Q: The target is a HEAT repeat domain-containing protein from Rosistilla: MPELEEVIDQLWLHNTFAEDPWTVDRAFAAIRDDGEIAIDGLIWALGHKDVGLKLLALRLLREFGEEAKRALQAVEKCLLDGNRLVRIAAGETVRLMQKFADQV

The starting antibody Fv, numbered sequentially along each chain: VH: EVQLQQSGPGLVKPSQTLSLTCAISGDSISRSTASWNWIRQSPSRGLEWLGRTYYADKWENDYAVSVKSRITINPDTSKNQFSLQLNSVTPEDTAVYYCARLTVDLGSSGENVIRAVWGQGTMVTVSS VL: QAVVTQPASVSGSPGQSITISCTGTSSDDDYSDPASWYQQHPGKAPKLIIYEASQRPSGISYRFSGSKSGNTASLTISGLQAEDEANYYCSSDPTMPSFGGGTKVTVL

Predicted starting complex, target first:
Amino acid sequence: MPELEEVIDQLWLHNTFAEDPWTVDRAFAAIRDDGEIAIDGLIWALGHKDVGLKLLALRLLREFGEEAKRALQAVEKCLLDGNRLVRIAAGETVRLMQKFADQV
Amino acid sequence: EVQLQQSGPGLVKPSQTLSLTCAISGDSISRSTASWNWIRQSPSRGLEWLGRTYYADKWENDYAVSVKSRITINPDTSKNQFSLQLNSVTPEDTAVYYCARLTVDLGSSGENVIRAVWGQGTMVTVSS
Amino acid sequence: QAVVTQPASVSGSPGQSITISCTGTSSDDDYSDPASWYQQHPGKAPKLIIYEASQRPSGISYRFSGSKSGNTASLTISGLQAEDEANYYCSSDPTMPSFGGGTKVTVL
């Protein structure tokens, strides 16, 4: 079973400023079966200062979909991020997550 | 209807601590898409952002590099207020001090919508 | 020094259009924050009138328009009116602003 440290290592391995579908696909494949540990790693990444890591985490949270809805508060914090690209990605992610929050 | 009301002394002696308070009505200081800012304005430096506090799952602070060693911004959730403390002031800290709420919301097309609400301003003079 | 540069003053007659420029020190257009613009009348706090280069907050007149080209942002005030006489500030970061030196607009 992967530990949180292993999820974090995968996130750093795939860290990039450029949005690349190949990189996103490989990063997601590396962590998608780790369940809540993957989500914990993505929330950790949103609290990090590195812009590329935050952008990757926001993109991967969208890939997890409803499974990631507990990350909503951490994503909302990124709407106040000092980096414009992070703010845009956060908005896209909040919009997706709000669809899941409307469930009874 | 959101209003920010500032208070605090307008005269501070050099080397002392400048303390100002901003009271919030019509909104909660804990609102997750809002940040609570201090900005000052002087003839010599113009408008200068000093720092902010905001709540997510915990309180966070960001401070301008120029004042980072001397500034503290504290929320007070029980009074729905936030404060500015600026240590070791000099006459160069003489300015009008503003508090401001900055919000980021989602628009109908998914765009970020930015709004700002400012307090009335407090003239603070640092002089012997 | 301010991160962004504005002219000290601009003047125009009622009904004319005026443009205020704001040039940043960064040349990285694709990743730079779009400018925000603030209007400040004497004795009052600044008011946000343009964000994201060209978006107007609710309640801001269509006479105010913003644009960006390269590392230069522009605020245009069309149909100039007496109440437009104020100081105008640009900033390059809407969340942790870095303000320009301000431009005094005079209506002749």

A: All structures and binding effects here are computed predictions, not measurements.

Q: The first round puts proline in place of heavy-chain Ser35 and glutamate in place of Leu106. What happens?

A: The pair underperforms in silico. Ser35, in CDR-H1, rests against the target's Leu80, and Leu106, in CDR-H3, against its Gly91, Val94 and Arg95. The variant has no reliable pose, but proline could distort its loop, and glutamate may suit that partly nonpolar patch poorly.

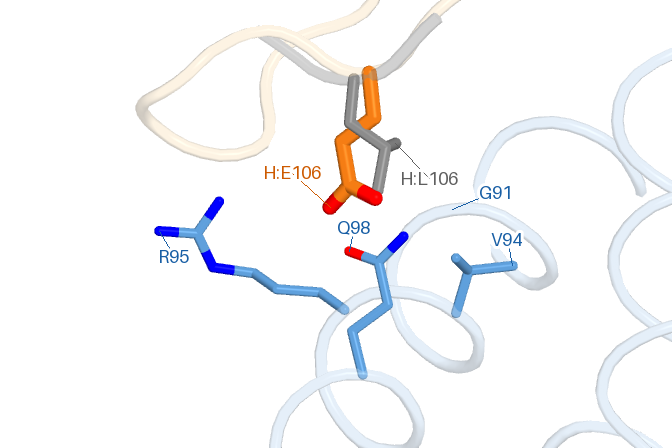
Glutamate in place of heavy-chain Leu106, overlaid on the earlier pose near Gly91, Val94 and Arg95, with the old side chain gray, the new orange and the target blue. Each close-up shows one of several predicted models, with close polar atoms joined by dashes; only those that persist from model to model count as bonds in the text.

Q: What about serine in place of heavy-chain Ala56, tryptophan in place of Ser108 and leucine in place of Ser109?

A: They are predicted to be damaging. Ala56, in CDR-H2, meets the target's Lys77, while the CDR-H3 serines contribute little contact. The variant cannot be placed confidently, leaving the cause open.

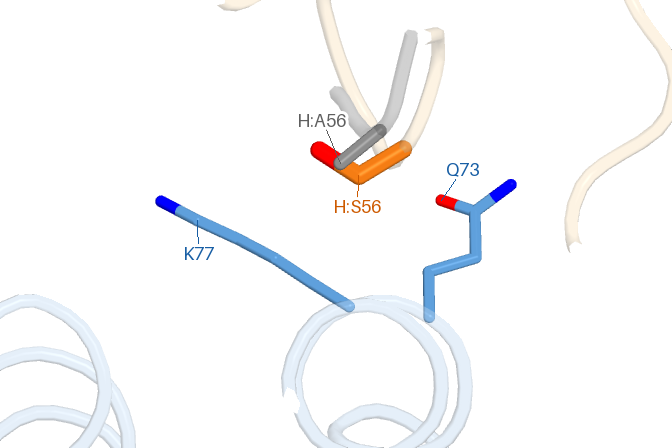
Serine in place of heavy-chain Ala56, near target Gln73 and Lys77.

Q: And arginine in place of heavy-chain Thr33?

A: It outperforms the start by a wide margin in silico and becomes the incumbent. This CDR-H1 threonine only grazes the target's Leu79 and Leu80. Arginine lies against Leu79 and forms a salt bridge with Glu76, so its reach and charge probably both help. Heavy-chain Ser32 loses its hydrogen bond to Glu76, but light-chain Asp93 gains a salt bridge to the target's Arg87.

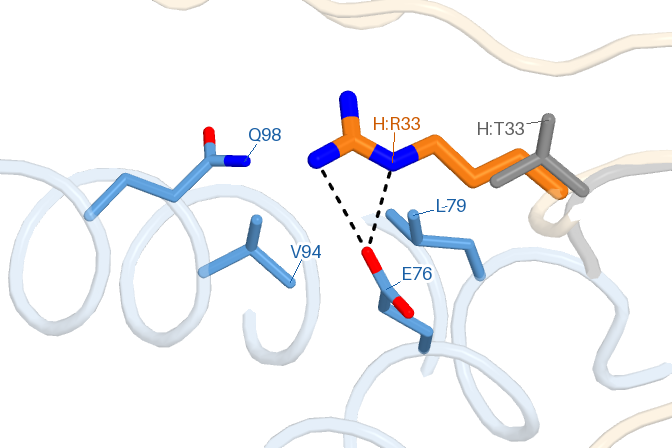
Arginine in place of heavy-chain Thr33, near target Glu76 and Leu79.

Q: Next, histidine in place of heavy-chain Arg33, tryptophan in place of Ala56 and glutamine in place of Asp57?

A: Heavy damage is predicted. The replaced residues contact the target's Glu76, Leu79, Lys77 and Gln73. No dependable pose emerges, though shorter, mostly neutral histidine is unlikely to preserve the salt bridge.

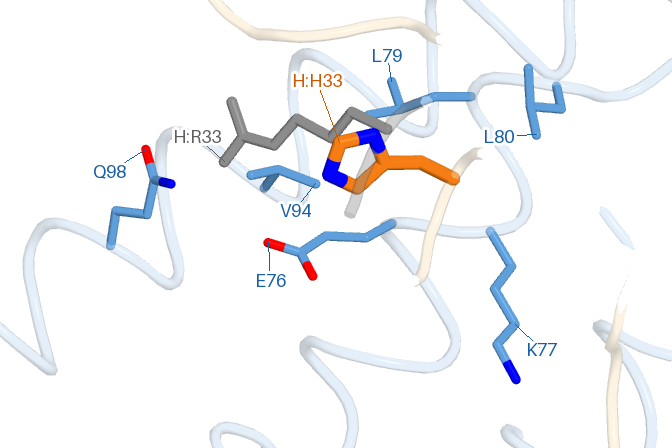
Histidine in place of heavy-chain Arg33, near target Glu76 and Leu79.

Q: How about glutamine in place of heavy-chain Gly110 and phenylalanine in place of light-chain Pro94?

A: Both together are predicted to be tolerated, without displacing the incumbent. Position 110 still skims the target's Arg95, and position 94, in CDR-L3, still leans on Arg87. New backbone hydrogen bonds to Arg95 may offset packing lost elsewhere.

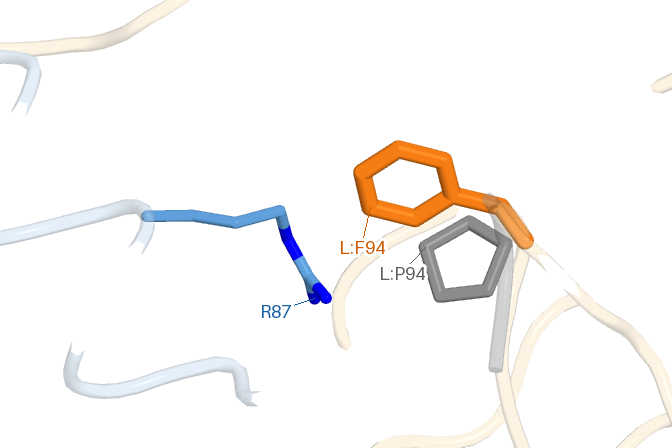
Phenylalanine in place of light-chain Pro94, beside target Arg87.

Q: Phenylalanine in place of heavy-chain Tyr55, with phenylalanine in place of light-chain Asp30 and glutamine in place of light-chain Asp33?

A: This set underperforms badly in silico. All three positions are marginal before and after, and heavy-chain Asp57 leaves the target's Gln73. That hardly explains the drop, although removing two CDR-L1 acids might weaken attraction to the target's Arg84 and Arg87.

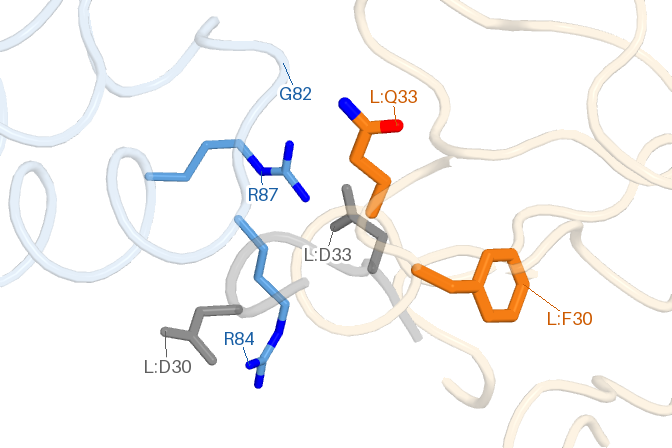
Glutamine in place of light-chain Asp33 and phenylalanine in place of Asp30, near target Gly82, Arg84 and Arg87.

Q: Serine in place of heavy-chain Gly110, with aspartate in place of both light-chain Tyr31 and Ser32?

A: The trio is predicted to be advantageous and carries forward. Losing Tyr31 removes packing against the target's Phe17, Val51 and Asn83, and none of the new side chains makes firm contact. However, the heavy-chain Ser109 backbone gains a hydrogen bond to Arg95, and extra negative charge may suit the target's arginines.

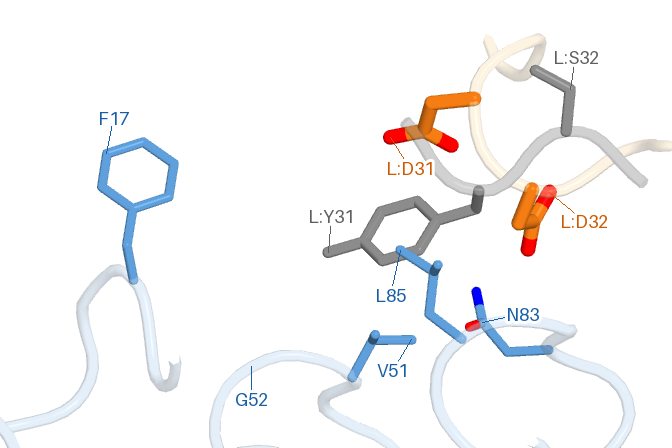
Aspartate in place of light-chain Tyr31 and Ser32, near target Phe17, Val51 and Asn83.

Q: Histidine in place of heavy-chain Arg33, isoleucine in place of Val104 and glutamine in place of Ser110?

A: In silico, the variant greatly underperforms. Histidine keeps the target's Leu79 but loses the Glu76 salt bridge, a likely cost. In CDR-H3, Val104 touches both Leu79 and Leu80, isoleucine only Leu80. Position 110 stays peripheral.

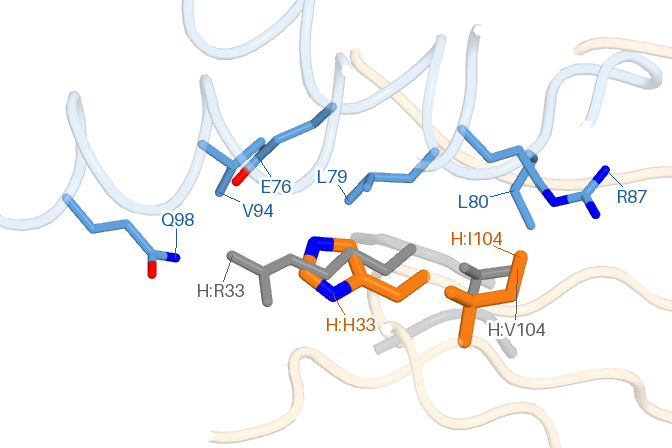
Histidine in place of heavy-chain Arg33 and isoleucine in place of Val104, near target Glu76, Leu79 and Leu80.

Q: Glutamate in place of heavy-chain Ala56, alone?

A: The edit is predicted to be damaging. It retains alanine's contact with the target's Lys77 but brings negative charge close to Glu76. Repulsion is plausible, though neutral replacements also featured in losing rounds, so size or loop shape may matter too.

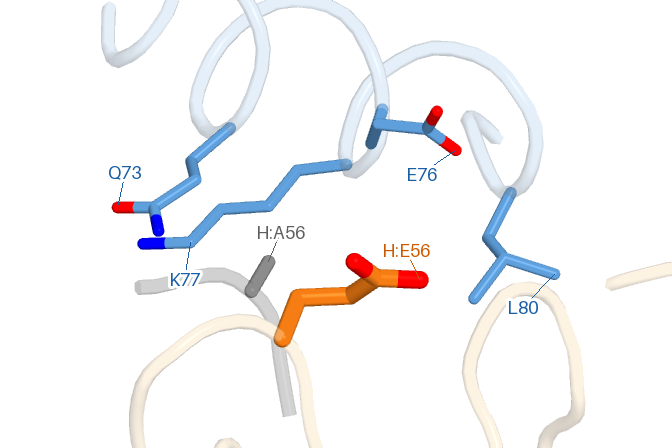
Glutamate in place of heavy-chain Ala56, near target Glu76 and Lys77.

Q: Threonine in place of heavy-chain Ser32, tyrosine in place of heavy-chain Arg33 and asparagine in place of light-chain Gln55?

A: The round underperforms sharply in silico. Tyrosine keeps the target's Leu79 and hydrogen-bonds to Glu76 and Gln98, but neutral bonds may be a poor substitute for the salt bridge. Neither other new residue holds a contact, and heavy-chain Val104 slips off Leu79.

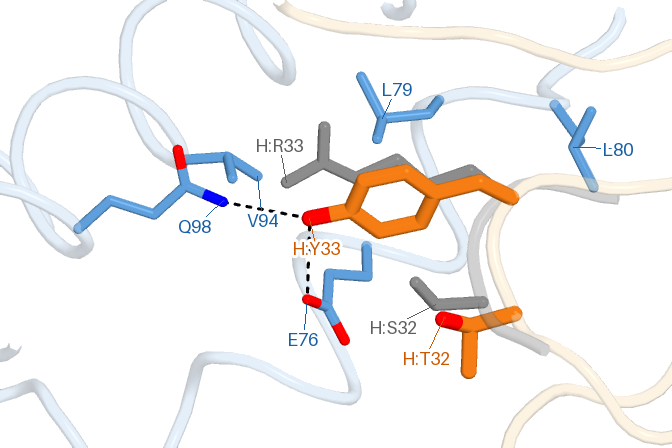
Tyrosine in place of heavy-chain Arg33 and threonine in place of Ser32, near target Glu76, Leu79 and Gln98.

Q: Serine in place of heavy-chain Asp57, lysine in place of Val104 and serine in place of Asn112?

A: These are predicted to be very damaging. The originals meet the target's Gln73, its Leu79 and Leu80, and its Arg87 backbone, respectively. The new pose is uncertain, but lysine's charge could be costly against two leucines.

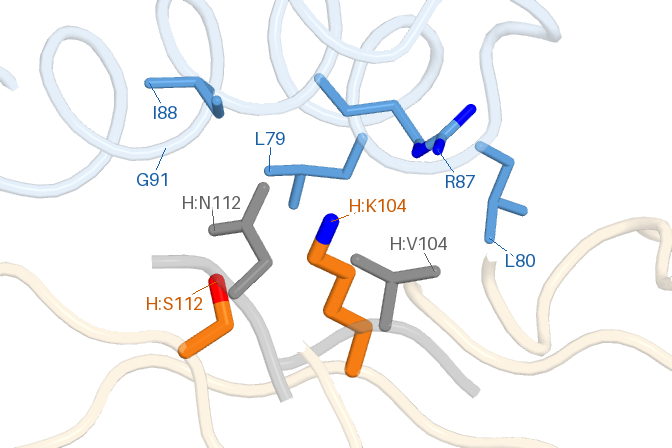
Lysine in place of heavy-chain Val104 and serine in place of Asn112, near target Leu79, Leu80 and Arg87.

Q: Phenylalanine in place of heavy-chain Arg33, asparagine in place of heavy-chain Ser35 and histidine in place of light-chain Met96?

A: The combination falls far below the incumbent in silico. Ser35 and Met96 only brush the target, whereas Arg33 pairs with its Glu76, which phenylalanine cannot do. Without a trustworthy pose, that explanation remains tentative.

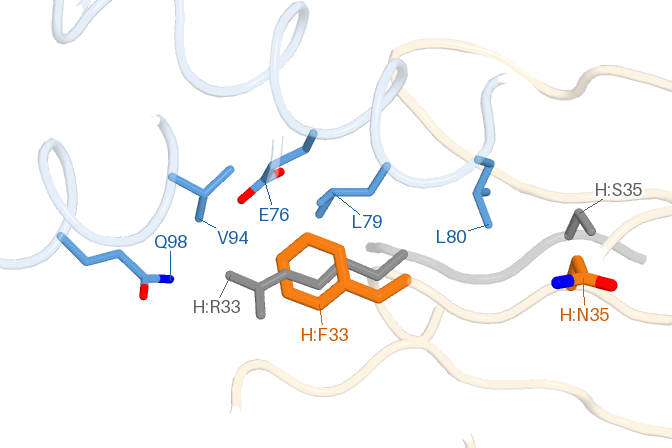
Phenylalanine in place of heavy-chain Arg33 and asparagine in place of Ser35, near target Glu76, Leu79 and Leu80.

Q: Glutamine in place of heavy-chain Tyr54 and tyrosine in place of Val104?

A: The prediction is that they are damaging. In CDR-H2, glutamine keeps the target's Lys77 but loses the ring's contact with Leu80. Tyr104 retains both leucines and adds a hydrogen bond to Arg87, yet heavy-chain Leu106 leaves Gly91 and Asp57 leaves Gln73. The lost packing may outweigh the gain.

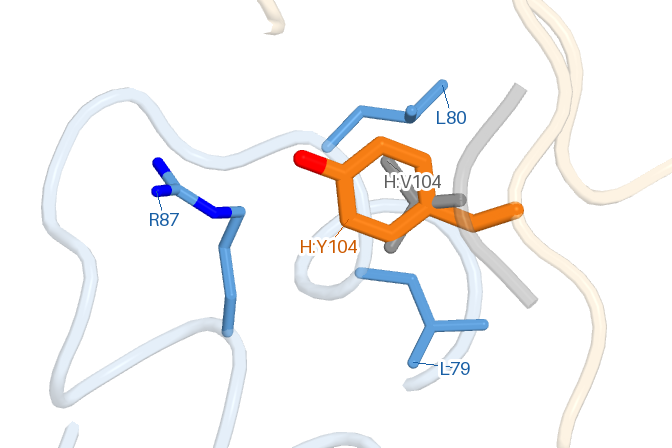
Tyrosine in place of heavy-chain Val104, near target Leu79, Leu80 and Arg87.

Q: Valine in place of heavy-chain Leu106 and asparagine in place of light-chain Asp93?

A: This pair outperforms the incumbent in silico and replaces it. Valine covers the same target residues, Gly91, Val94 and Arg95, while asparagine gives up CDR-L3's salt bridge to Arg87. Heavy-chain Ser35 settles onto Leu80, and light-chain Asp31 reaches Asn83 and the Arg84 backbone. The fit may be closer, but neither edit can be credited alone.

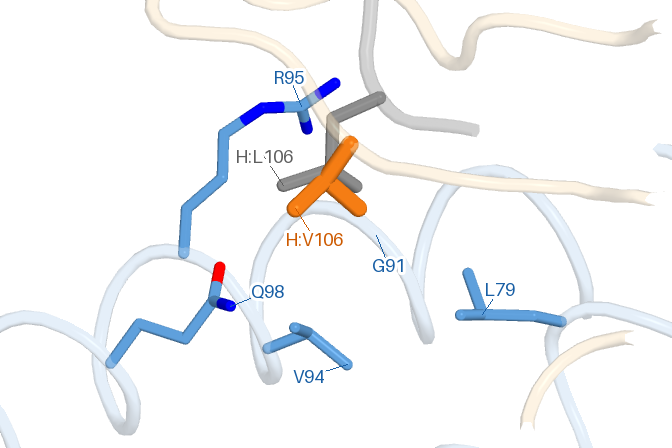
Valine in place of heavy-chain Leu106, near target Gly91, Val94 and Arg95.

Q: Arginine in place of heavy-chain Ser32, asparagine in place of Glu60 and glutamate in place of Ser108?

A: Predicted binding is essentially unchanged, so the incumbent stays. Arg32 gains a salt bridge to the target's Glu76, while position 60, in CDR-H2, trades its Lys77 salt bridge for a hydrogen bond. These may cancel, and Glu108 finds no lasting partner.

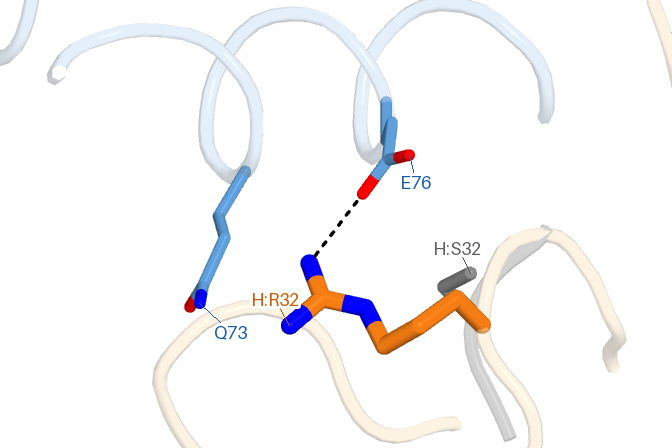
Arginine in place of heavy-chain Ser32, near target Gln73 and Glu76.

Q: Tyrosine in place of heavy-chain Val113 and leucine in place of light-chain Met96?

A: They are predicted to be tolerated, but are not kept. Position 113 stays off the target. Leucine, in CDR-L3, meets the target's Gly82 more firmly than methionine, perhaps balancing the contacts light-chain Asp31 loses.

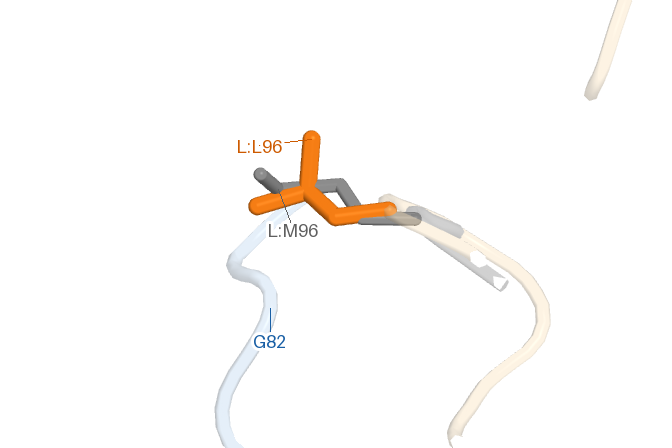
Leucine in place of light-chain Met96, beside target Gly82.

Q: Which design is best overall?

A: The one with heavy-chain Arg33, Val106 and Ser110 and light-chain Asp31, Asp32 and Asn93. It far outperforms the start in silico, with a confidently modelled interface.

Its sequence: VH: EVQLQQSGPGLVKPSQTLSLTCAISGDSISRSRASWNWIRQSPSRGLEWLGRTYYADKWENDYAVSVKSRITINPDTSKNQFSLQLNSVTPEDTAVYYCARLTVDVGSSSENVIRAVWGQGTMVTVSS VL: QAVVTQPASVSGSPGQSITISCTGTSSDDDDDDPASWYQQHPGKAPKLIIYEASQRPSGISYRFSGSKSGNTASLTISGLQAEDEANYYCSSNPTMPSFGGGTKVTVL

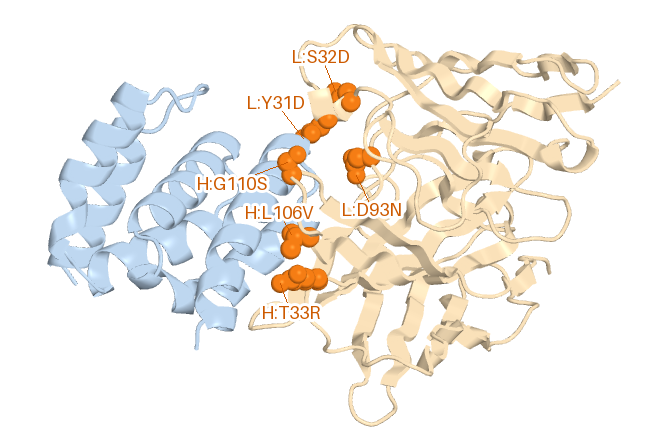
The final complex, with the target pale blue, the binder pale orange and the changed side chains as orange spheres.

Q: What does this target want from a binder?

A: The predictions most clearly favor arginine at heavy-chain 33, spanning the target's Leu79 and Glu76. They also favor compact nonpolar residues at heavy-chain 104, against Leu79 and Leu80, and 106, against Gly91, Val94 and Arg95. Heavy-chain Tyr54, Ala56 and Glu60 surround Lys77 with a ring, a small side chain and an acid, while the CDR-H3 backbone hydrogen-bonds to Arg95. Light-chain acids appear to suit the target's basic stretch, with Glu52 pairing with Arg84 and Arg87, and Asp31 bonding to Asn83.

The predictions discourage glutamate at heavy-chain 56. Less certainly, since those edits came in groups, they discourage replacing heavy-chain Arg33 or Val104, charging position 106, or stripping acids from CDR-L1.